Designing a Minibinder for the CARD8 CARD Domain

A tyrosine stands out on this target: in the starting model, two of the binder's helices and the loop between them all gather around it. It belongs to the CARD domain of caspase recruitment domain-containing protein 8 (CARD8) from Pongo abelii, and the binder is a helical protein of 64 residues.

The target sequence is: PAFSGAAFVKENHRQLQARMGDLKGVLDDLQDNEVLTENEKELVEQAKTRQSKNDTLLTMVEKKGDRALELLFRSISERDPYLVSYLRQQS

The starting binder is: MSKEEPIKMAMQIVVDIRDYKGVMSKEEAKAYQERRLKQVYPNEMDEEDEAVVKEIRAQVEKIQ

Co-folded model of the target and the binder:
């Protein structure tokens, strides 16, 4: 099914917010895939805590639509596969 | 500068490894721990930072 990673990200927003650790790599991937501009990357990085950075990122990408979310899912899956595997088992 | 945020980030590593125990090997957990610690402390660490790192490593070892 198209965009099944997008559904995963939307369904797991809170857990991804709490647990994503490699934000720099994810932001770089999203910039490389033209999901985020440099200014948007800076906005995420300006949030004060890891959880608020993660929330800013997730909220921003959710507003960009399912293709953007699918690309985010691919980045998270590559960089934090244990988080993704864990969350798949919880659902 | 407050150490509160990095300590919370470091403690989350232990929580995550405990939760991910069923999806990663002992060797993968050690590598994951080190990658996450570098993300929390990307620059030079002071004595307090090194004590936190030592404690995190000890706590993860107990999980394994």
């Amino acid at each position: 099914p198209a965009f099944s990673g997008a559904a995963f990200v939307k369904e797991n927003h809170r857990q991804l917010q709490a647990r994503m650790g490699d934000l720099k790599g994810v932001l770089d991937d999203l910039q490389d895939n033209e999901v985020l501009t440099e200014n948007e990357k800076e906005l995420v990085e300006q949030a004060k805590t890891r959880q608020s950075k993660n929330d800013t990122l997730l909220t921003m990408v959710e507003k960009k639509g399912d293709r953007a979310l699918e690309l985010l899912f691919r980045s998270i899956s590559e960089r934090d596969p244990y988080l993704v595997s864990y969350l798949r088992q919880q659902s | 500068m407050s150490k509160e945020e990095p300590i919370k980030m470091a403690m989350q590593i232990v929580v995550d490894i405990r939760d991910y125990k069923g999806v990663m090997s002992k060797e993968e957990a050690k590598a994951y721990q080190e990658r996450r610690l570098k993300q929390v402390y990307p620059n030079e660490m002071d004595e307090e930072d090194e004590a936190v790192v030592k404690e995190i490593r000890a706590q993860v070892e107990k999980i394994q």

That tyrosine is Y82, which forms a largely nonpolar patch with the target's L83 and Y86. The site also offers the positive charges of R19 and R50 and the negative charges of D22 and D80. Each round makes one or more swaps in the baseline, the best binder so far. However plausible they look, all structures and binding effects here are computed, not measured.

1. Does Y20V strengthen or weaken the complex? It weakens it greatly, by prediction. The binder's Y20, on helix 1, lies against the target's Y82, L83 and Y86, and with valine there the binder finds no reliable placement. A small branched side chain probably cannot cover the patch as the ring does.

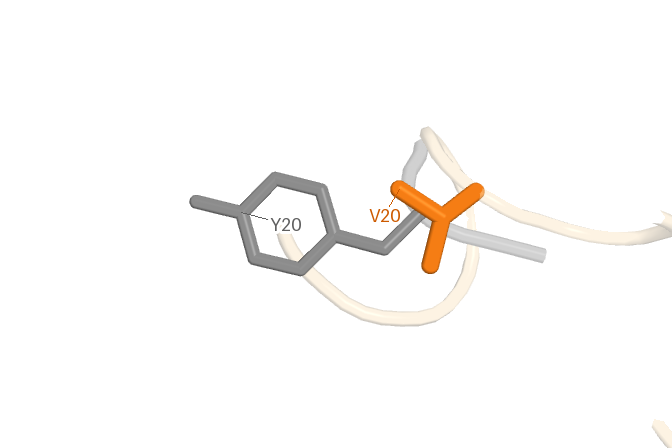
Y20V, with the old binder overlaid on the new pose, the old side chain gray and the new one orange; target residues, blue in close-ups, are too distant to appear. Each close-up shows one of several predicted models, with close polar atoms joined by dashes; the description keeps to bonds found in a majority of the models.

2. Should the combination of E5F, M9W and R36F be avoided? Yes, predicted binding drops sharply. In the baseline, E5 touches the target's T49 and hydrogen-bonds to its R50 backbone, M9 rests on R50, and R36 grazes the target's R19 and G21. With aromatic rings in their places, the pose becomes uncertain. They may be too bulky for this polar surface, but we cannot blame any one swap.

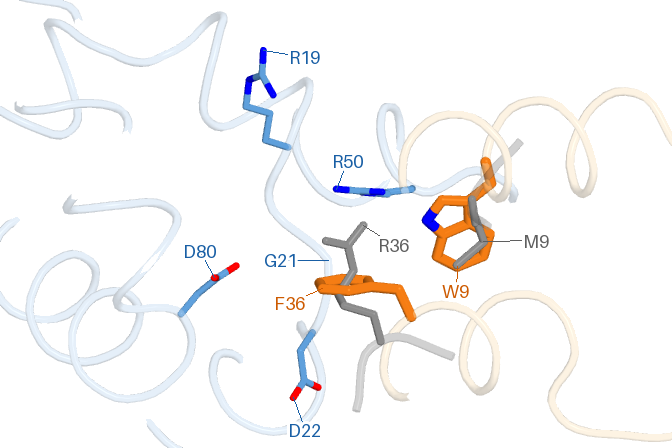
R36F and M9W, with target residues R19, G21, D22, R50 and D80.

3. Would you call Q12D a gain or a loss for binding? Seemingly a large loss, as modelled. The binder's Q12, on helix 1, only brushes the target's A18, R19 and R50, whereas D12 forms a salt bridge with R50. But the binder's D16 switches its bridge from R19 to R50, and its E5 and M9 lose their packing. The new bridge appears to cost its neighbors more than it earns.

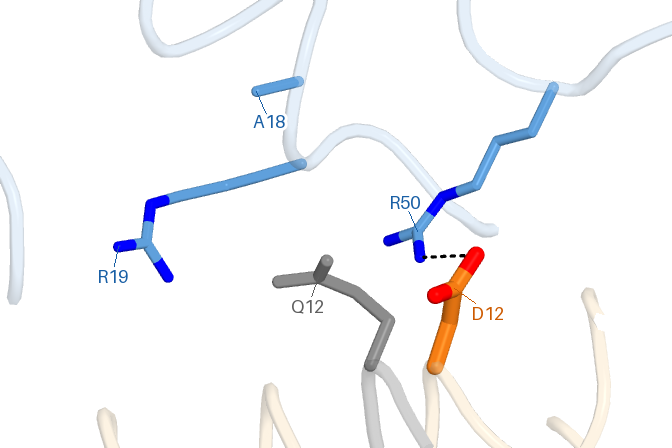
Q12D, with target residues A18, R19 and R50.

4. Does Y32I make the complex stronger or weaker? Much weaker, the prediction says. The binder's Y32 reaches from helix 2 to the target's Y82, and the isoleucine variant has no dependable pose. Being hydrophobic is apparently not enough here; the ring's reach and flat face may matter.

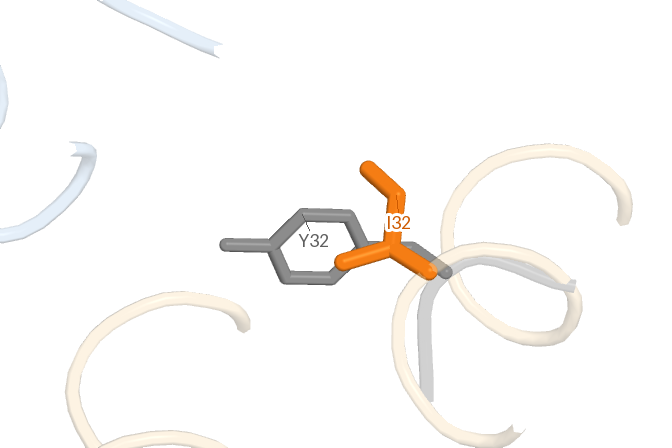
Y32I, with the old binder overlaid on the new pose and no target residue near enough to draw.

5. Should we avoid Q12W? Yes, computed binding falls steeply. Tryptophan lies against the target's R50, which glutamine only skims, but the binder's E5 and M9 lose their hold on T49 and R50, and its R36 ends up near the like charge of R50. Both swaps at position 12 seem to unsettle the contacts around this arginine.

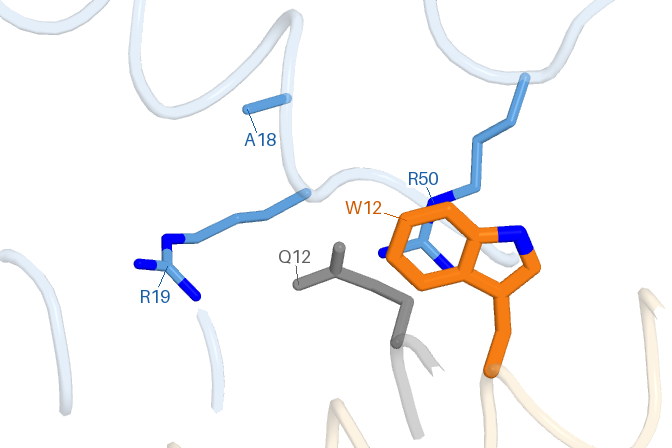
Q12W, beside the target's A18, R19 and R50.

6. Is E28V a gain or a loss, in your view? A heavy predicted loss. On binder helix 2, valine still touches the target's Y82, as glutamate does. Elsewhere the binder's V23 leaves the target's S85 and its Q39 leaves D22. The binder may sit a little differently, though these changes hardly explain so large a drop.

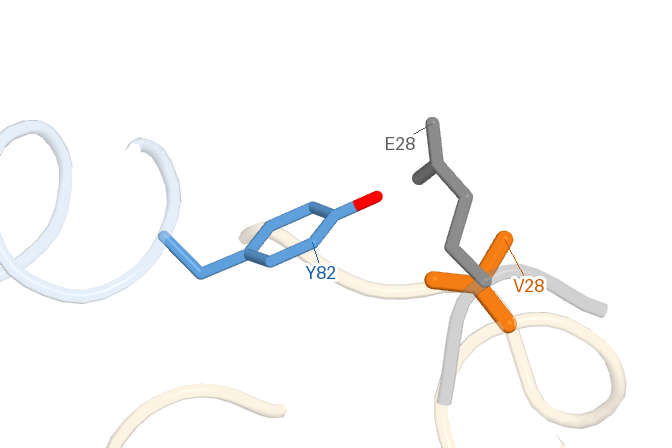
E28V, beside the target's Y82.

7. Does V23Y strengthen or weaken the complex? It does neither, as computed, and valine stays. On binder helix 1, V23 touches the target's Y82 and S85, while tyrosine meets S85 and Y86. The binder's E28 also loses contact with Y82, so gains and losses may cancel.

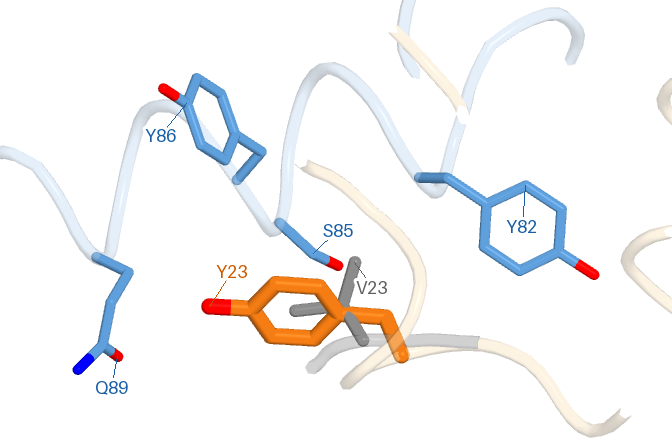
V23Y, with target residues Y82, S85, Y86 and Q89.

8. Should D19L be avoided? Yes, binding is expected to drop a long way. The binder's D19, on helix 1, makes a salt bridge with the target's R19 and leans on its Y86. Leucine has a similar branched shape but no charge, and it yields no trustworthy pose, which suggests that the charge pair helps position the helix.

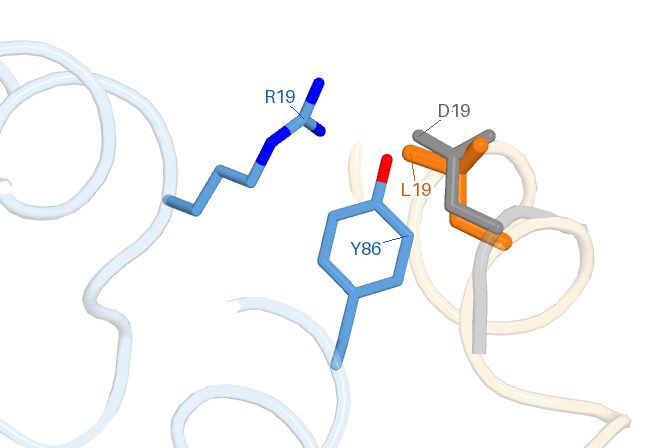
D19L, with target residues R19 and Y86.

9. Would you judge Q39G a gain or a loss? A loss, by prediction. The binder's Q39, on helix 2, rests against the target's D22, while glycine makes no lasting contact. New packing elsewhere does not compensate, and glycine may also loosen the helix.

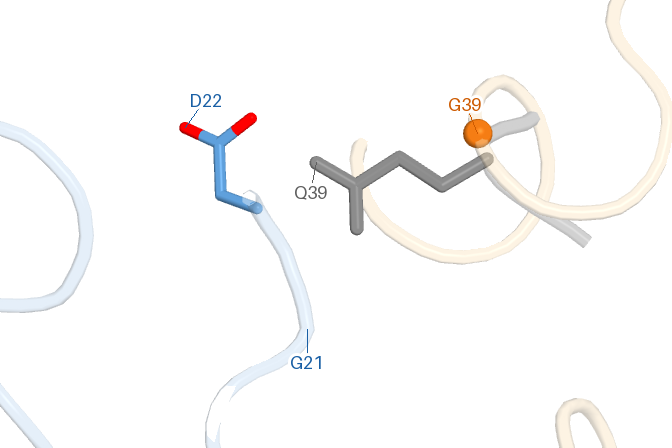
Q39G, with target residues G21 and D22.

10. Does E28T tighten or loosen the complex? It loosens it in the model. Threonine keeps the contact with the target's Y82, but the binder's Q39 again parts from the target's D22. Both threonine and valine branch close to the backbone, and may suit this helix less well than glutamate.

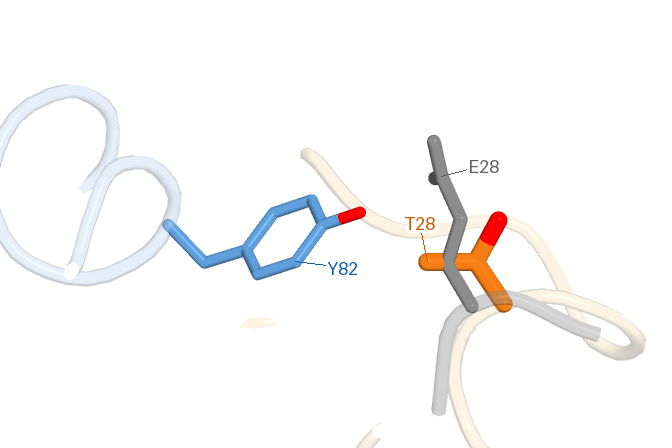
E28T, beside the target's Y82.

11. Should V23L be avoided? No, it boosts predicted binding and joins the baseline. Leucine trades valine's contact with the target's Y82 for one with Y86 and keeps S85. Tyrosine makes the same trade, but leucine leaves the binder's E28 on Y82, which may be why it fares better.

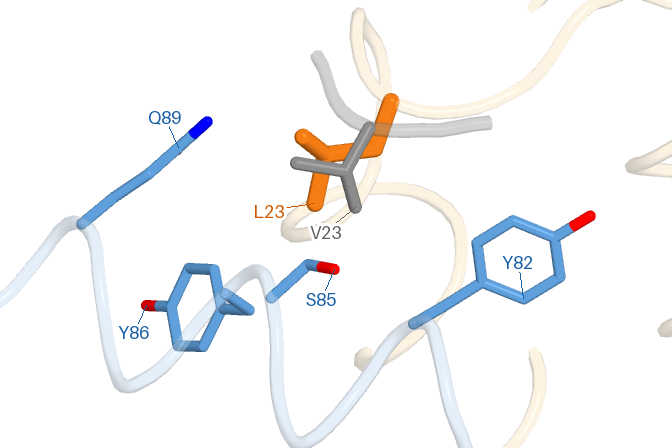
V23L, with target residues Y82, S85, Y86 and Q89.

12. Would you say M9D is a gain or a loss? Seemingly a gain, as computed, and it is carried forward with L23. On binder helix 1, methionine simply lies against the target's R50; aspartate keeps that contact and adds a salt bridge. The binder's D16 holds its bridge to the target's R19 and now packs there too. Unlike position 12, position 9 seems to offer R50 a charge without disturbing the neighbors.

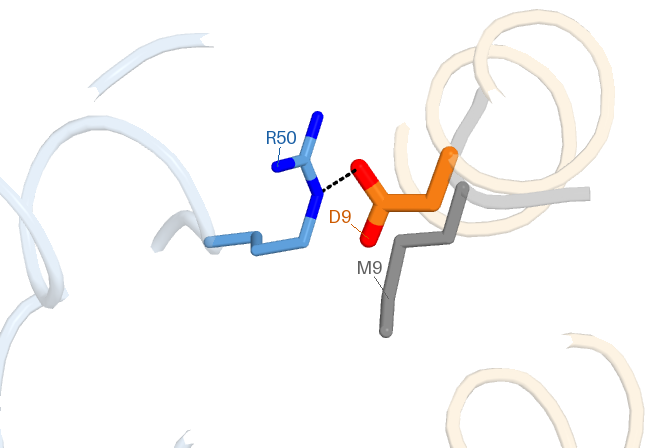
M9D, beside the target's R50.

13. Do L23H, M24I and Q39T together strengthen or weaken the complex? They are predicted to weaken it. Where leucine packs against the target's S85 and Y86, histidine keeps Y86 and hydrogen-bonds to S85 and Q89. In the binder's loop, I24 touches the target's Y82 as M24 does, while T39 retains the contact with D22 and bonds to the target's G21 backbone. The contacts do not explain the loss, though new hydrogen bonds can gain little when they replace bonds to water.

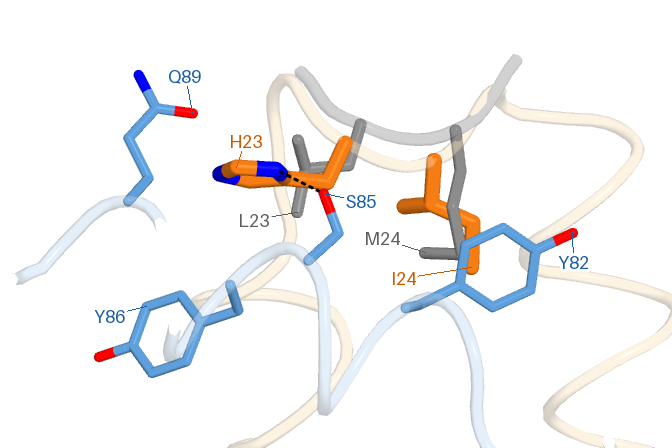
L23H and M24I, with target residues Y82, S85, Y86 and Q89.

14. Should we steer clear of K62A? Not necessarily; it is neutral in the prediction, and the baseline keeps its lysine. Neither side chain at this spot on binder helix 3 stays in touch with the target, so there is probably little to win or lose.

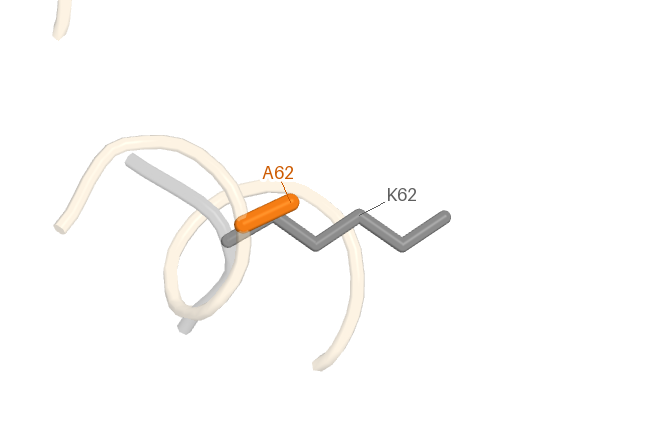
K62A, with no target residue near enough to draw.

15. Are Q33G, R35K and K54A together a gain or a loss, do you think? A modelled gain, and all three enter the baseline. On binder helix 2, R35 only grazes the target's R79, whereas K35 hydrogen-bonds to its backbone. The binder's Y32 also gains packing and a hydrogen bond with the target's D80. Binder positions 33 and 54 make no lasting target contact before or after, so lysine is a tempting explanation, but no round tests it alone.

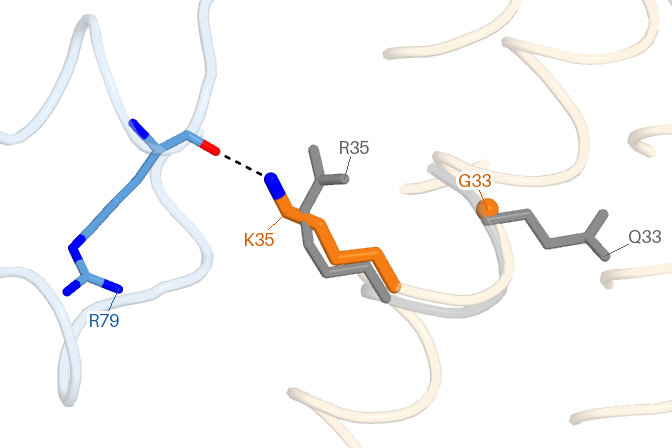
R35K and Q33G, with the target's R79.

16. Do D19M, M24I and K35Q make the complex stronger or weaker? Far weaker, as computed. Methionine touches the target's R19 and Y86 but cannot form aspartate's salt bridge, and the binder's I24 keeps the loop on Y82. Glutamine gives up the target's R79 backbone to bond with its D22, and the binder's Y32 loses D80. The missing charge echoes D19L, although the swaps may share the blame.

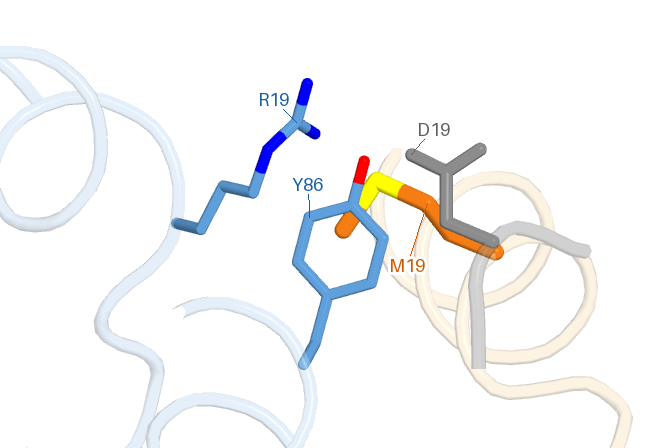
D19M, with target residues R19 and Y86.

17. Should Y20W be avoided? Yes, expected binding drops sharply. Tryptophan keeps tyrosine's contacts with the target's Y82, L83 and Y86 and reaches R19 too. However, the binder's D16 loses its packing on R19, its Y32 lets go of D80, and its R36 nears the target's positive R50. With valine apparently too small and tryptophan too large, this patch seems to select for fit.

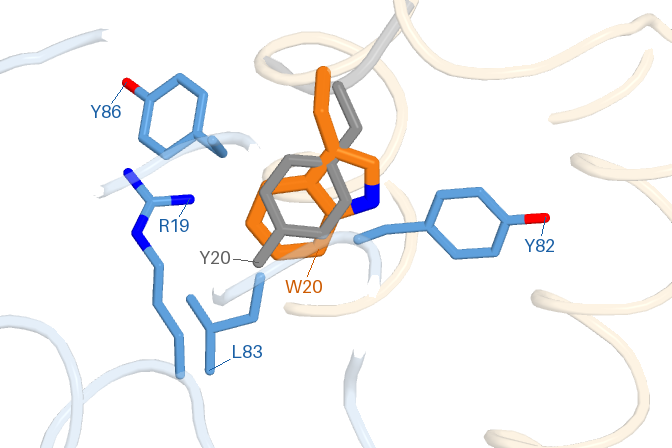
Y20W, with target residues R19, Y82, L83 and Y86.

The best design comes from round 15 and carries M9D, V23L, Q33G, R35K and K54A. It is predicted to bind far better than the start, and its interface is modelled with confidence.

Its sequence is: MSKEEPIKDAMQIVVDIRDYKGLMSKEEAKAYGEKRLKQVYPNEMDEEDEAVVAEIRAQVEKIQ

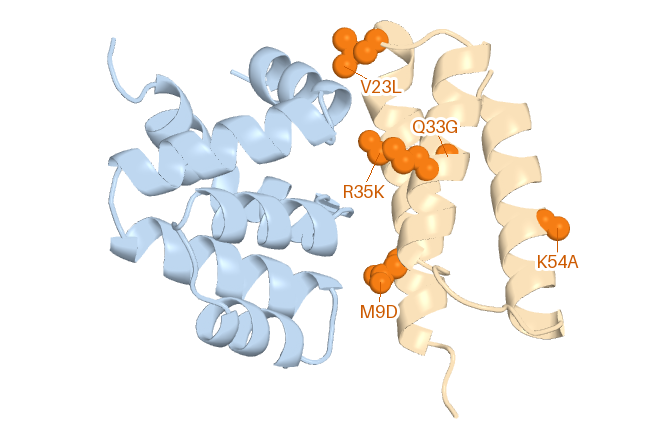
The whole final complex, with the target pale blue, the binder pale orange and the side chains that differ from the start as orange spheres.

So what does this target want from a binder? The predictions favor a tyrosine at binder position 20 against the target's Y82, L83 and Y86, another at 32 against Y82 and D80, and a leucine at 23 over S85 and Y86. Around that center they favor aspartates facing the target's arginines, at 9 for R50 and at 19 for R19, supported by the binder's D16, which is never swapped. The best model also keeps the binder's M24 and E28 beside Y82 and its Q39 beside D22, with K35, favored only as part of a group, reaching the R79 backbone.

The predictions argue against resizing the ring at binder position 20, losing the ring at 32 or the charge at 19, and placing aspartate or tryptophan at 12, valine or threonine at 28, glycine at 39, or aromatics at 5, 9 and 36 together. They tend to favor a new contact when the surrounding ones survive it.